# Designing a minibinder for ribosomal protein eL18

The target is large ribosomal subunit protein eL18 from a Candidatus Bathyarchaeota archaeon: MLVKKTNPQLIELVKILQKASRKNCAPIWSAILQSLLKPRKHMARVNVGRIARVTRGGDTVAVPGKVLGSGKINHQITVAALGFSSTAVKRITSTGGRCITIGKLLEENPRGNHVKIIR

The starting design is a 90-residue minibinder: DLEYIAYRYYREYRRLRRRYRQFPAGFRDFRIFYRAFRSFLAYERALENGEIEEEDEEEEEEEYMSLEDAFYLLRYYFEEILALVEEAEQ

The predicted pose of the binder on its target:
């Protein structure tokens, strides 16, 4: 794999998460940050089916990595991640759910209430 | 050499921490990112030594931290310490 330049979007996310963790007394953002501060072999790759098995309708989850489309989901959830496959977006949104960025999740829910971390 | 530069930051951080005890959060931030940088460096060295194997997936599709990202963050938080120290000296 070729060494590439820094990723400004990821760097900014890390800075925002660190600030939010301290400012809001919200350890959820520190936990997400810790998951992101790991080498690539630790990047989460989570299929929709696994998310479905551990969630219920109305849940909000954070995946510190990529959400993949394998499996089935029949209830509405909000999923925040670094990325989504096109199949994952289709399956999540078909149930009325949302696919958002982790930055958007932080903006909408600064205190991190009722967010599950899935990896 | 990123490791040498990071080590210089770490030595200066230790010196400043002893002298400027009023900024514990800034020093804690640096320590978090120094540890992260060290783990990324160890990973890169394991790849170079053949101790682990890297898949040939396109990296543009994966949103993950690189060694360069970890170094950038380490430098950023080191510079935050320097700014606090400079402000305190005025």
């Amino acid at each position: 794999m070729l060494v590439k330049k820094t990723n400004p979007q990821l760097i900014e996310l890390v800075k925002i998460l660190q600030k939010a963790s301290r400012k809001n007394c919200a350890p959820i953002w520190s936990a997400i940050l810790q998951s992101l501060l790991k080498p690539r072999k630790h990047m989460a790759r989570v299929n929709v089916g696994r998310i479905a098995r551990v969630t219920r309708g109305g849940d909000t989850v954070a995946v510190p990595g990529k959400v993949l489309g394998s499996g089935k989901i029949n209830h509405q959830i909000t999923v925040a991640a670094l990325g989504f496959s096109s199949t994952a977006v289709k399956r999540i949104t078909s149930t009325g759910g949302r696919c958002i960025t982790i930055g958007k999740l932080l903006e909408e829910n600064p205190r991190g209430n009722h967010v599950k971390i899935i990896r | 050499d990123l490791e040498y530069i990071a080590y210089r930051y770490y030595r200066e951080y230790r010196r400043l921490r002893r002298r400027y005890r009023q900024f514990p959060a800034g020093f804690r931030d640096f320590r978090i990112f120094y540890r992260a940088f060290r783990s990324f460096l160890a990973y890169e060295r394991a790849l170079e030594n053949g101790e682990i194997e890297e898949e040939d997936e396109e990296e543009e599709e994966e949103e993950y931290m690189s060694l360069e990202d970890a170094f950038y963050l380490l430098r950023y938080y080191f510079e935050e310490i320097l700014a606090l120290v400079e402000e305190a000296e005025q």

The site combines a hydrophobic patch, made of the target's Leu10, Ile11, Val14 and Leu37, with a largely basic rim that includes Lys15, Arg22, Lys38 and Arg40. The binder meets it with its second and third helices and the acidic loop between them.

All structures and changes in binding described here come from computation, not from experiment. Each candidate carries one or more substitutions in the binder and is compared with the parent sequence, the best design up to that point.

## What happens on changing leucine 73 to aspartate?

The candidate ranks far worse. Leu73, in the binder's third helix, rests against the target's Val14, and with aspartate there the complex cannot be modelled reliably. A carboxylate is probably costly here, since it would shed water beside a hydrocarbon side chain that offers no hydrogen bonds in return.

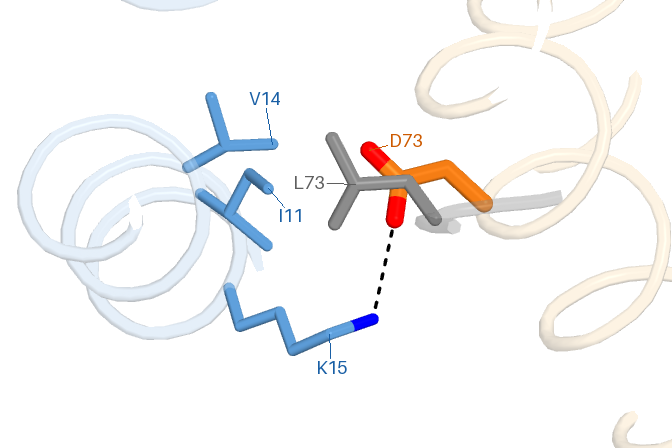
Leucine 73 to aspartate near the target's Ile11, Val14 and Lys15, with the old side chain gray, the new one orange and target residues blue. Dashes in these pictures mark polar contacts in a single prediction; the text goes by what most predictions agree on, which may be fewer bonds.

## How does glutamate 44 to tyrosine fare?

This substitution is predicted to be advantageous, and the candidate becomes the parent sequence. Neither side chain at this second-helix position holds a steady contact with the target, so direct contacts do not explain the gain. Elsewhere, the binder's Ile32 and Phe33 now reach the target's Gln34 and Leu33, and binder Tyr72 hydrogen-bonds to target Lys15. The binder may be settling slightly differently.

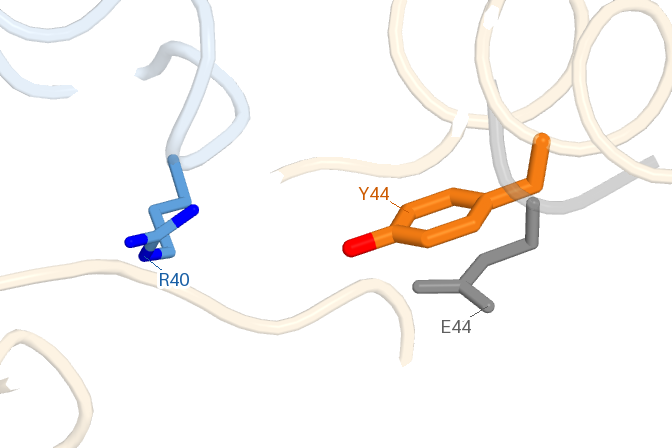
Glutamate 44 to tyrosine, shown with the target's Arg40.

## What is the effect of tyrosine 77 to glutamate?

It is predicted to be severely damaging. Tyr77, in the binder's third helix, lies against the target's Gln18. Glutamate hydrogen-bonds to that residue and forms a salt bridge with target Arg22, but the binder shifts position. Exposed polar bonds compete with water, and these apparently cannot replace the broad surface of the ring.

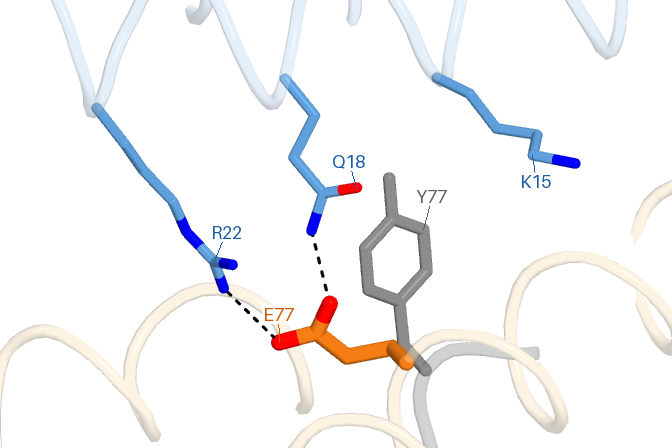
Tyrosine 77 to glutamate beside the target's Lys15, Gln18 and Arg22.

## What about glutamate 63 to leucine with methionine 65 to leucine?

The pair ranks better and is carried forward. In the binder's loop, Glu63 only grazes the target, whereas Leu63 settles against target Lys66 and Leu82. Binder Leu65 keeps methionine's contacts with target Leu10 and Leu37, and binder Glu68 gains a salt bridge to target Lys4. Added hydrophobic contact is a plausible cause, though neither substitution is tested alone.

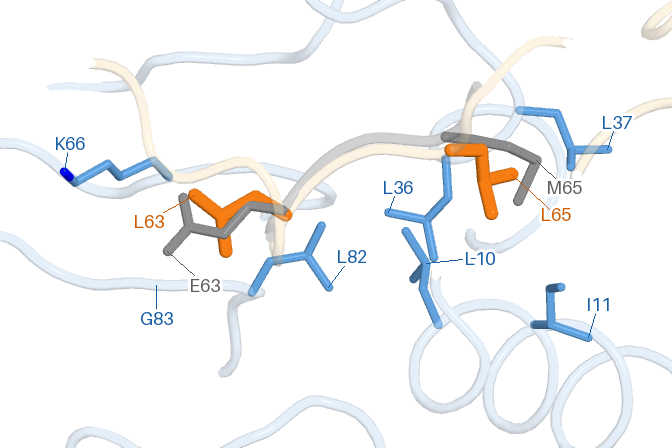
Glutamate 63 to leucine and methionine 65 to leucine among the target's Leu10, Leu37, Lys66 and Leu82.

## How do serine 66 to threonine, aspartate 69 to asparagine and glutamate 80 to glutamine fare?

Together they rank far worse, and no dependable binding arrangement emerges. In the parent sequence, loop residue Ser66 hydrogen-bonds to the backbone of target Lys5. Asp69, in the third helix, bonds to the backbone of target Asn7 and touches Thr6 and Ile11, while Glu80 has no steady partner. Backbone bonds demand close geometry, which an added methyl group or a lost charge could upset, but the effects cannot be separated.

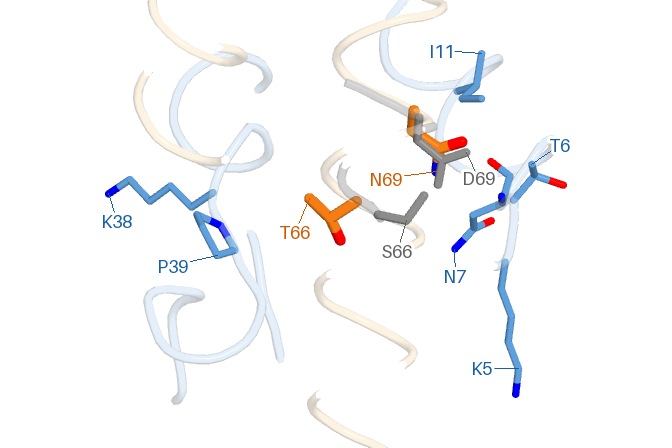
Serine 66 to threonine and aspartate 69 to asparagine, laid onto the parent's pose near the target's Lys5, Thr6 and Asn7.

## What comes of glutamate 62 to alanine, tyrosine 64 to arginine and glutamate 68 to alanine?

The combination is predicted to be tolerated, with no clear gain, so the parent sequence stays. Binder loop positions 62 and 64 lose their backbone hydrogen bonds to target Asn7, position 64 loosens its contact with target Arg40 and Met43, and position 68 gives up its salt bridge to target Lys4. These interactions may be dispensable, or offset by new contacts from the binder's second helix to target Gln18, Pro39 and Arg40.

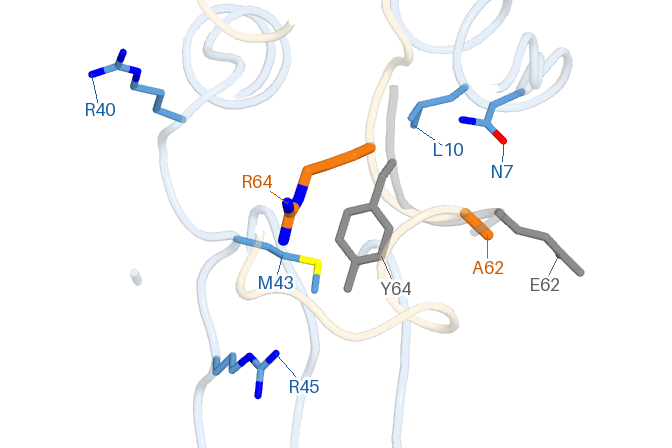
Glutamate 62 to alanine and tyrosine 64 to arginine near the target's Asn7, Arg40 and Met43.

## What happens with phenylalanine 33 to leucine and glutamate 61 to glutamine?

This candidate ranks worse. The binder's Phe33, in the second helix, spans target Val14 and Leu37, but leucine reaches only Leu37. Loop position 61 is only loosely engaged before and after, and the salt bridge from binder Glu68 to target Lys4 disappears. Thinner coverage of the hydrophobic patch is a likely cause, although the lost charge could contribute.

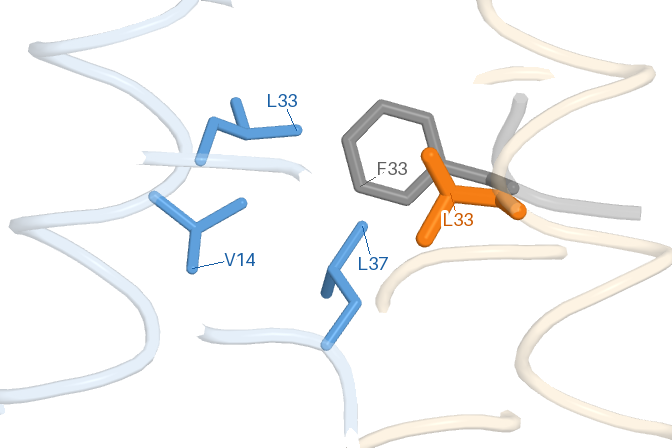
Phenylalanine 33 to leucine beside the target's Val14, Leu33 and Leu37.

## How do phenylalanine 40 to leucine, leucine 65 to alanine and glutamate 68 to asparagine fare?

They are predicted to be highly damaging, leaving the binder's placement uncertain. In the parent sequence, second-helix Phe40 covers target Leu37, Lys38 and Pro39, loop Leu65 meets target Leu10 and Leu37, and Glu68 pairs with target Lys4. Losing that salt bridge was tolerated in an earlier combination, so suspicion falls on shrinking both hydrophobic side chains around the target's Leu37.

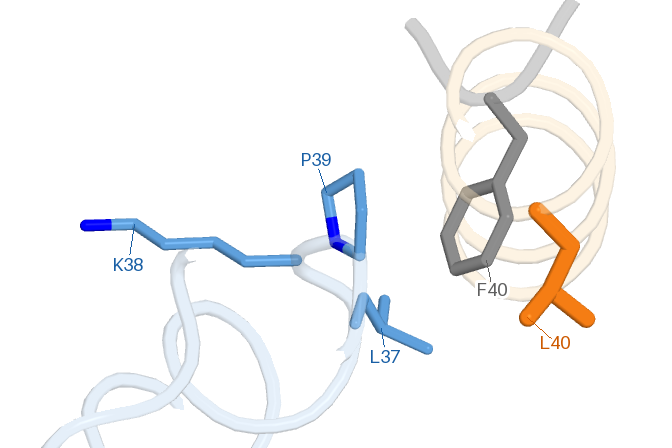
Phenylalanine 40 to leucine with the target's Leu37, Lys38 and Pro39.

## What does phenylalanine 40 to tryptophan do?

The candidate ranks far worse. The binder's tryptophan still touches target Lys38 and Pro39 and reaches Arg40, but a hydrogen bond to the backbone of target Leu37 replaces phenylalanine's nonpolar contact with that residue. Binder contacts with target Lys4, Lys15 and Gln34 also go. With the previous candidate, this suggests a spot suited to phenylalanine's particular size and shape.

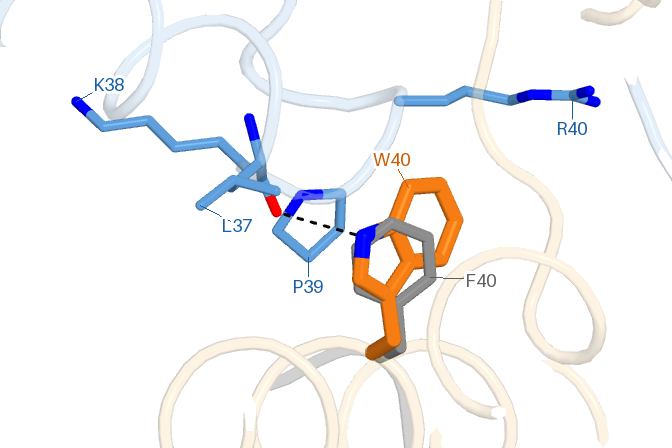
Phenylalanine 40 to tryptophan alongside the target's Leu37, Lys38, Pro39 and Arg40.

## What about glutamate 54 to aspartate, aspartate 56 to glycine and glutamate 62 to glycine?

These loop substitutions are predicted to be advantageous, and all three enter the parent sequence. Binder Glu54, paired with target Arg40 at the start, has by now no steady contact, and Asp54 restores the salt bridge. Position 56 still only brushes that arginine, and Gly62 keeps the backbone hydrogen bond to target Asn7. Binder Glu60 also pairs with target Arg45, and binder Leu63 reaches target Met43. The glycines may let the loop bend into a closer fit, but the credit belongs to the set.

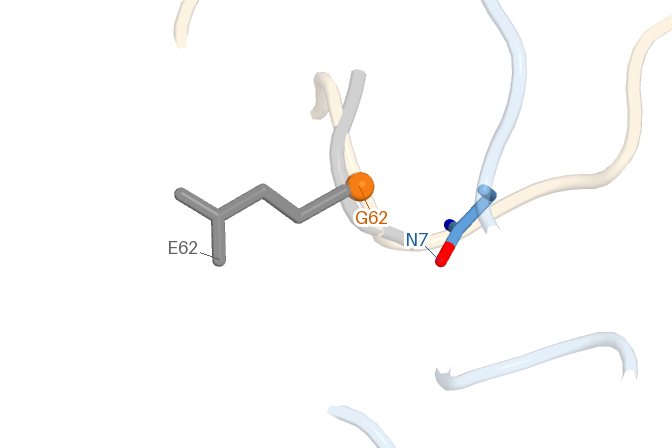
Glutamate 62 to glycine next to the target's Asn7.

## What is the effect of isoleucine 5 to glutamate, isoleucine 32 to leucine and glutamate 60 to aspartate?

The ranking is essentially unchanged, and they are not kept. Position 5, in the binder's first helix, has no steady target contact either way. Binder Leu32 adds target Leu37 to its contact with Gln34, and binder Asp60 pairs with target Lys66 as well as Arg45. Contacts with target Leu33 and Met43 are lost elsewhere, perhaps cancelling those gains.

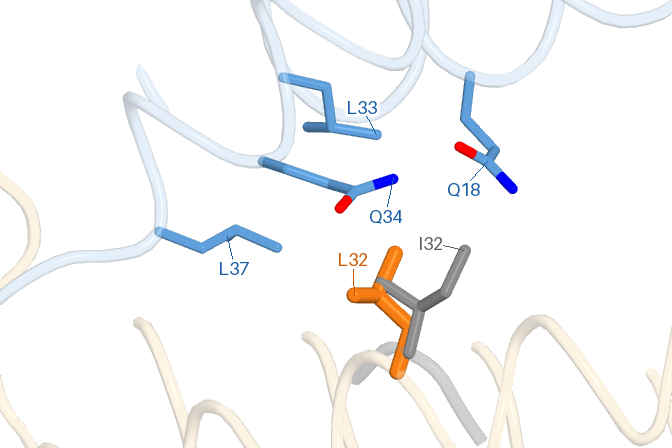
Isoleucine 32 to leucine near the target's Gln34 and Leu37.

## How do arginine 28 to serine, phenylalanine 40 to lysine and glutamate 55 to tyrosine fare?

The three rank far worse. Binder position 28, in the second helix, loses a faint contact with target Gln18, while loop Tyr55 gains one with target Lys41. The binder's new Lys40 only skims the stretch from target Leu37 to Arg40. Putting a flexible positive side chain in place of a ring, beside the target's own positive charges, is the likeliest problem, though it is not isolated.

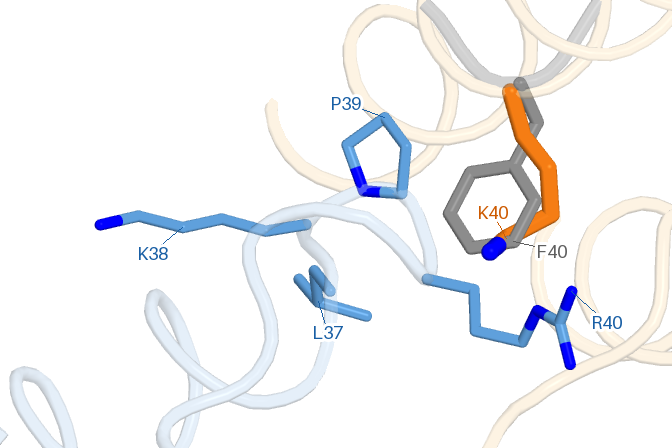
Phenylalanine 40 to lysine facing the target's Leu37, Lys38, Pro39 and Arg40.

## What comes of glutamate 60 to isoleucine with serine 66 to lysine?

The pair is predicted to be very damaging, and the modelled complex is unreliable. In the parent's loop, Glu60 pairs with target Arg45 and Ser66 bonds to the backbone of target Lys5. Isoleucine cannot form a salt bridge, and lysine is a poor stand-in for a short hydroxyl side chain. Both also make the loop less negative against a basic surface, so either could be responsible.

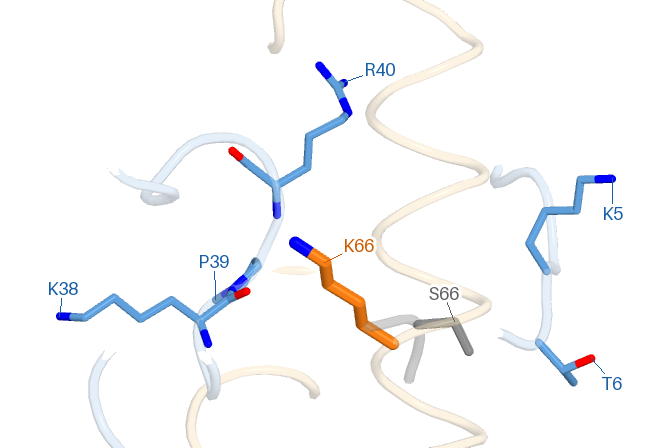
Serine 66 to lysine, laid onto the parent's pose near the target's Lys5, Thr6 and Lys38.

## What happens with glutamate 68 to tryptophan, aspartate 69 to serine and tyrosine 72 to aspartate?

This third-helix candidate ranks far worse. Binder Trp68 trades the salt bridge to target Lys4 for a glancing touch on target Val3. Binder Ser69 retains target Ile11 but loses Thr6 and Asn7, including the backbone bond. Binder Asp72 keeps none of tyrosine's contacts with target Ile11 and Lys15. The helix probably loses too much support at once, and no single substitution can be blamed.

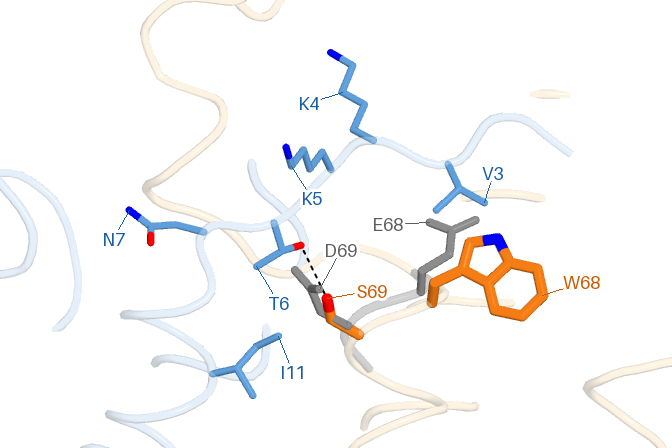
Glutamate 68 to tryptophan and aspartate 69 to serine near the target's Lys4, Thr6, Asn7 and Ile11.

## What about aspartate 1 to serine with glycine 26 to alanine?

Both together are predicted to be tolerated without improving matters, so the parent sequence stands. Neither the binder's N-terminus nor position 26 in its second helix holds a steady target contact before or after. A few contacts change elsewhere, apparently with little net effect.

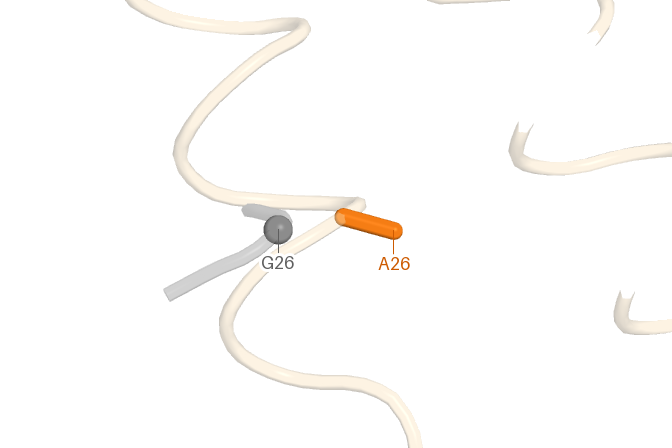
Glycine 26 to alanine, with no target residue close enough to be drawn.

## How do alanine 25 to glutamine, glycine 62 to asparagine and leucine 73 to aspartate fare?

The candidate ranks far worse and finds no trustworthy position on the target. In the parent sequence, second-helix Ala25 just grazes target Arg22, loop Gly62 bonds through its backbone to target Asn7, and Leu73 covers target Val14. Aspartate 73 was heavily damaging alone and could account for this result, so little can be inferred about the other two.

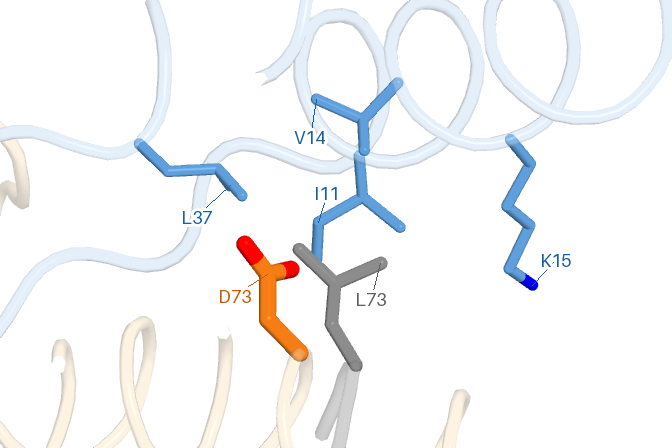
Leucine 73 to aspartate, laid onto the parent's pose beside the target's Ile11, Val14, Lys15 and Leu37.

## Which design ranks best overall?

The best design carries glutamate 44 to tyrosine, glutamate 54 to aspartate, aspartate 56 to glycine, glutamate 62 to glycine, glutamate 63 to leucine and methionine 65 to leucine. It ranks far better than the starting design, and its interface is predicted with confidence.

Its sequence is: DLEYIAYRYYREYRRLRRRYRQFPAGFRDFRIFYRAFRSFLAYYRALENGEIEDEGEEEEEGLYLSLEDAFYLLRYYFEEILALVEEAEQ

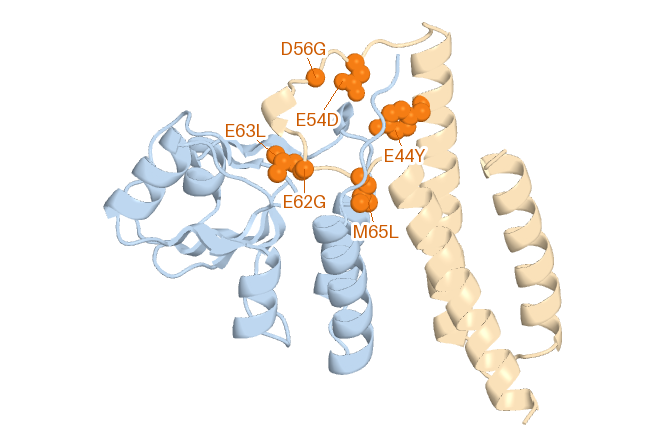
The whole final complex, with the target pale blue, the binder pale orange and side chains that differ from the start as orange spheres.

## What does this target want from a binder?

The predictions favor well-fitted hydrophobic side chains over the target's Leu10, Val14, Leu37 and Pro39: phenylalanine at binder positions 33 and 40, and leucine at 65 and 73. At the edges they favor tyrosine 77 against target Gln18 and, on evidence from combined substitutions, tyrosine 72 against target Ile11 and Lys15 and leucine 63 against target Leu82.

The favored polar contacts come from binder Ser66 and Asp69, short side chains that bond to the target's backbone at Lys5 and Asn7, and from acids at binder positions 54 and 60 facing target Arg40 and Arg45. These too are judged only in combinations, as are the loop glycines. Tyrosine 44 helps the prediction without a steady contact of its own.

The clearest things to avoid are aspartate at binder position 73, glutamate at 77 and tryptophan at 40, and smaller or charged replacements for Phe40 also look risky. Although the target is basic, the predictions favor keeping acids around the rim and preserving the nonpolar and aromatic contacts within it.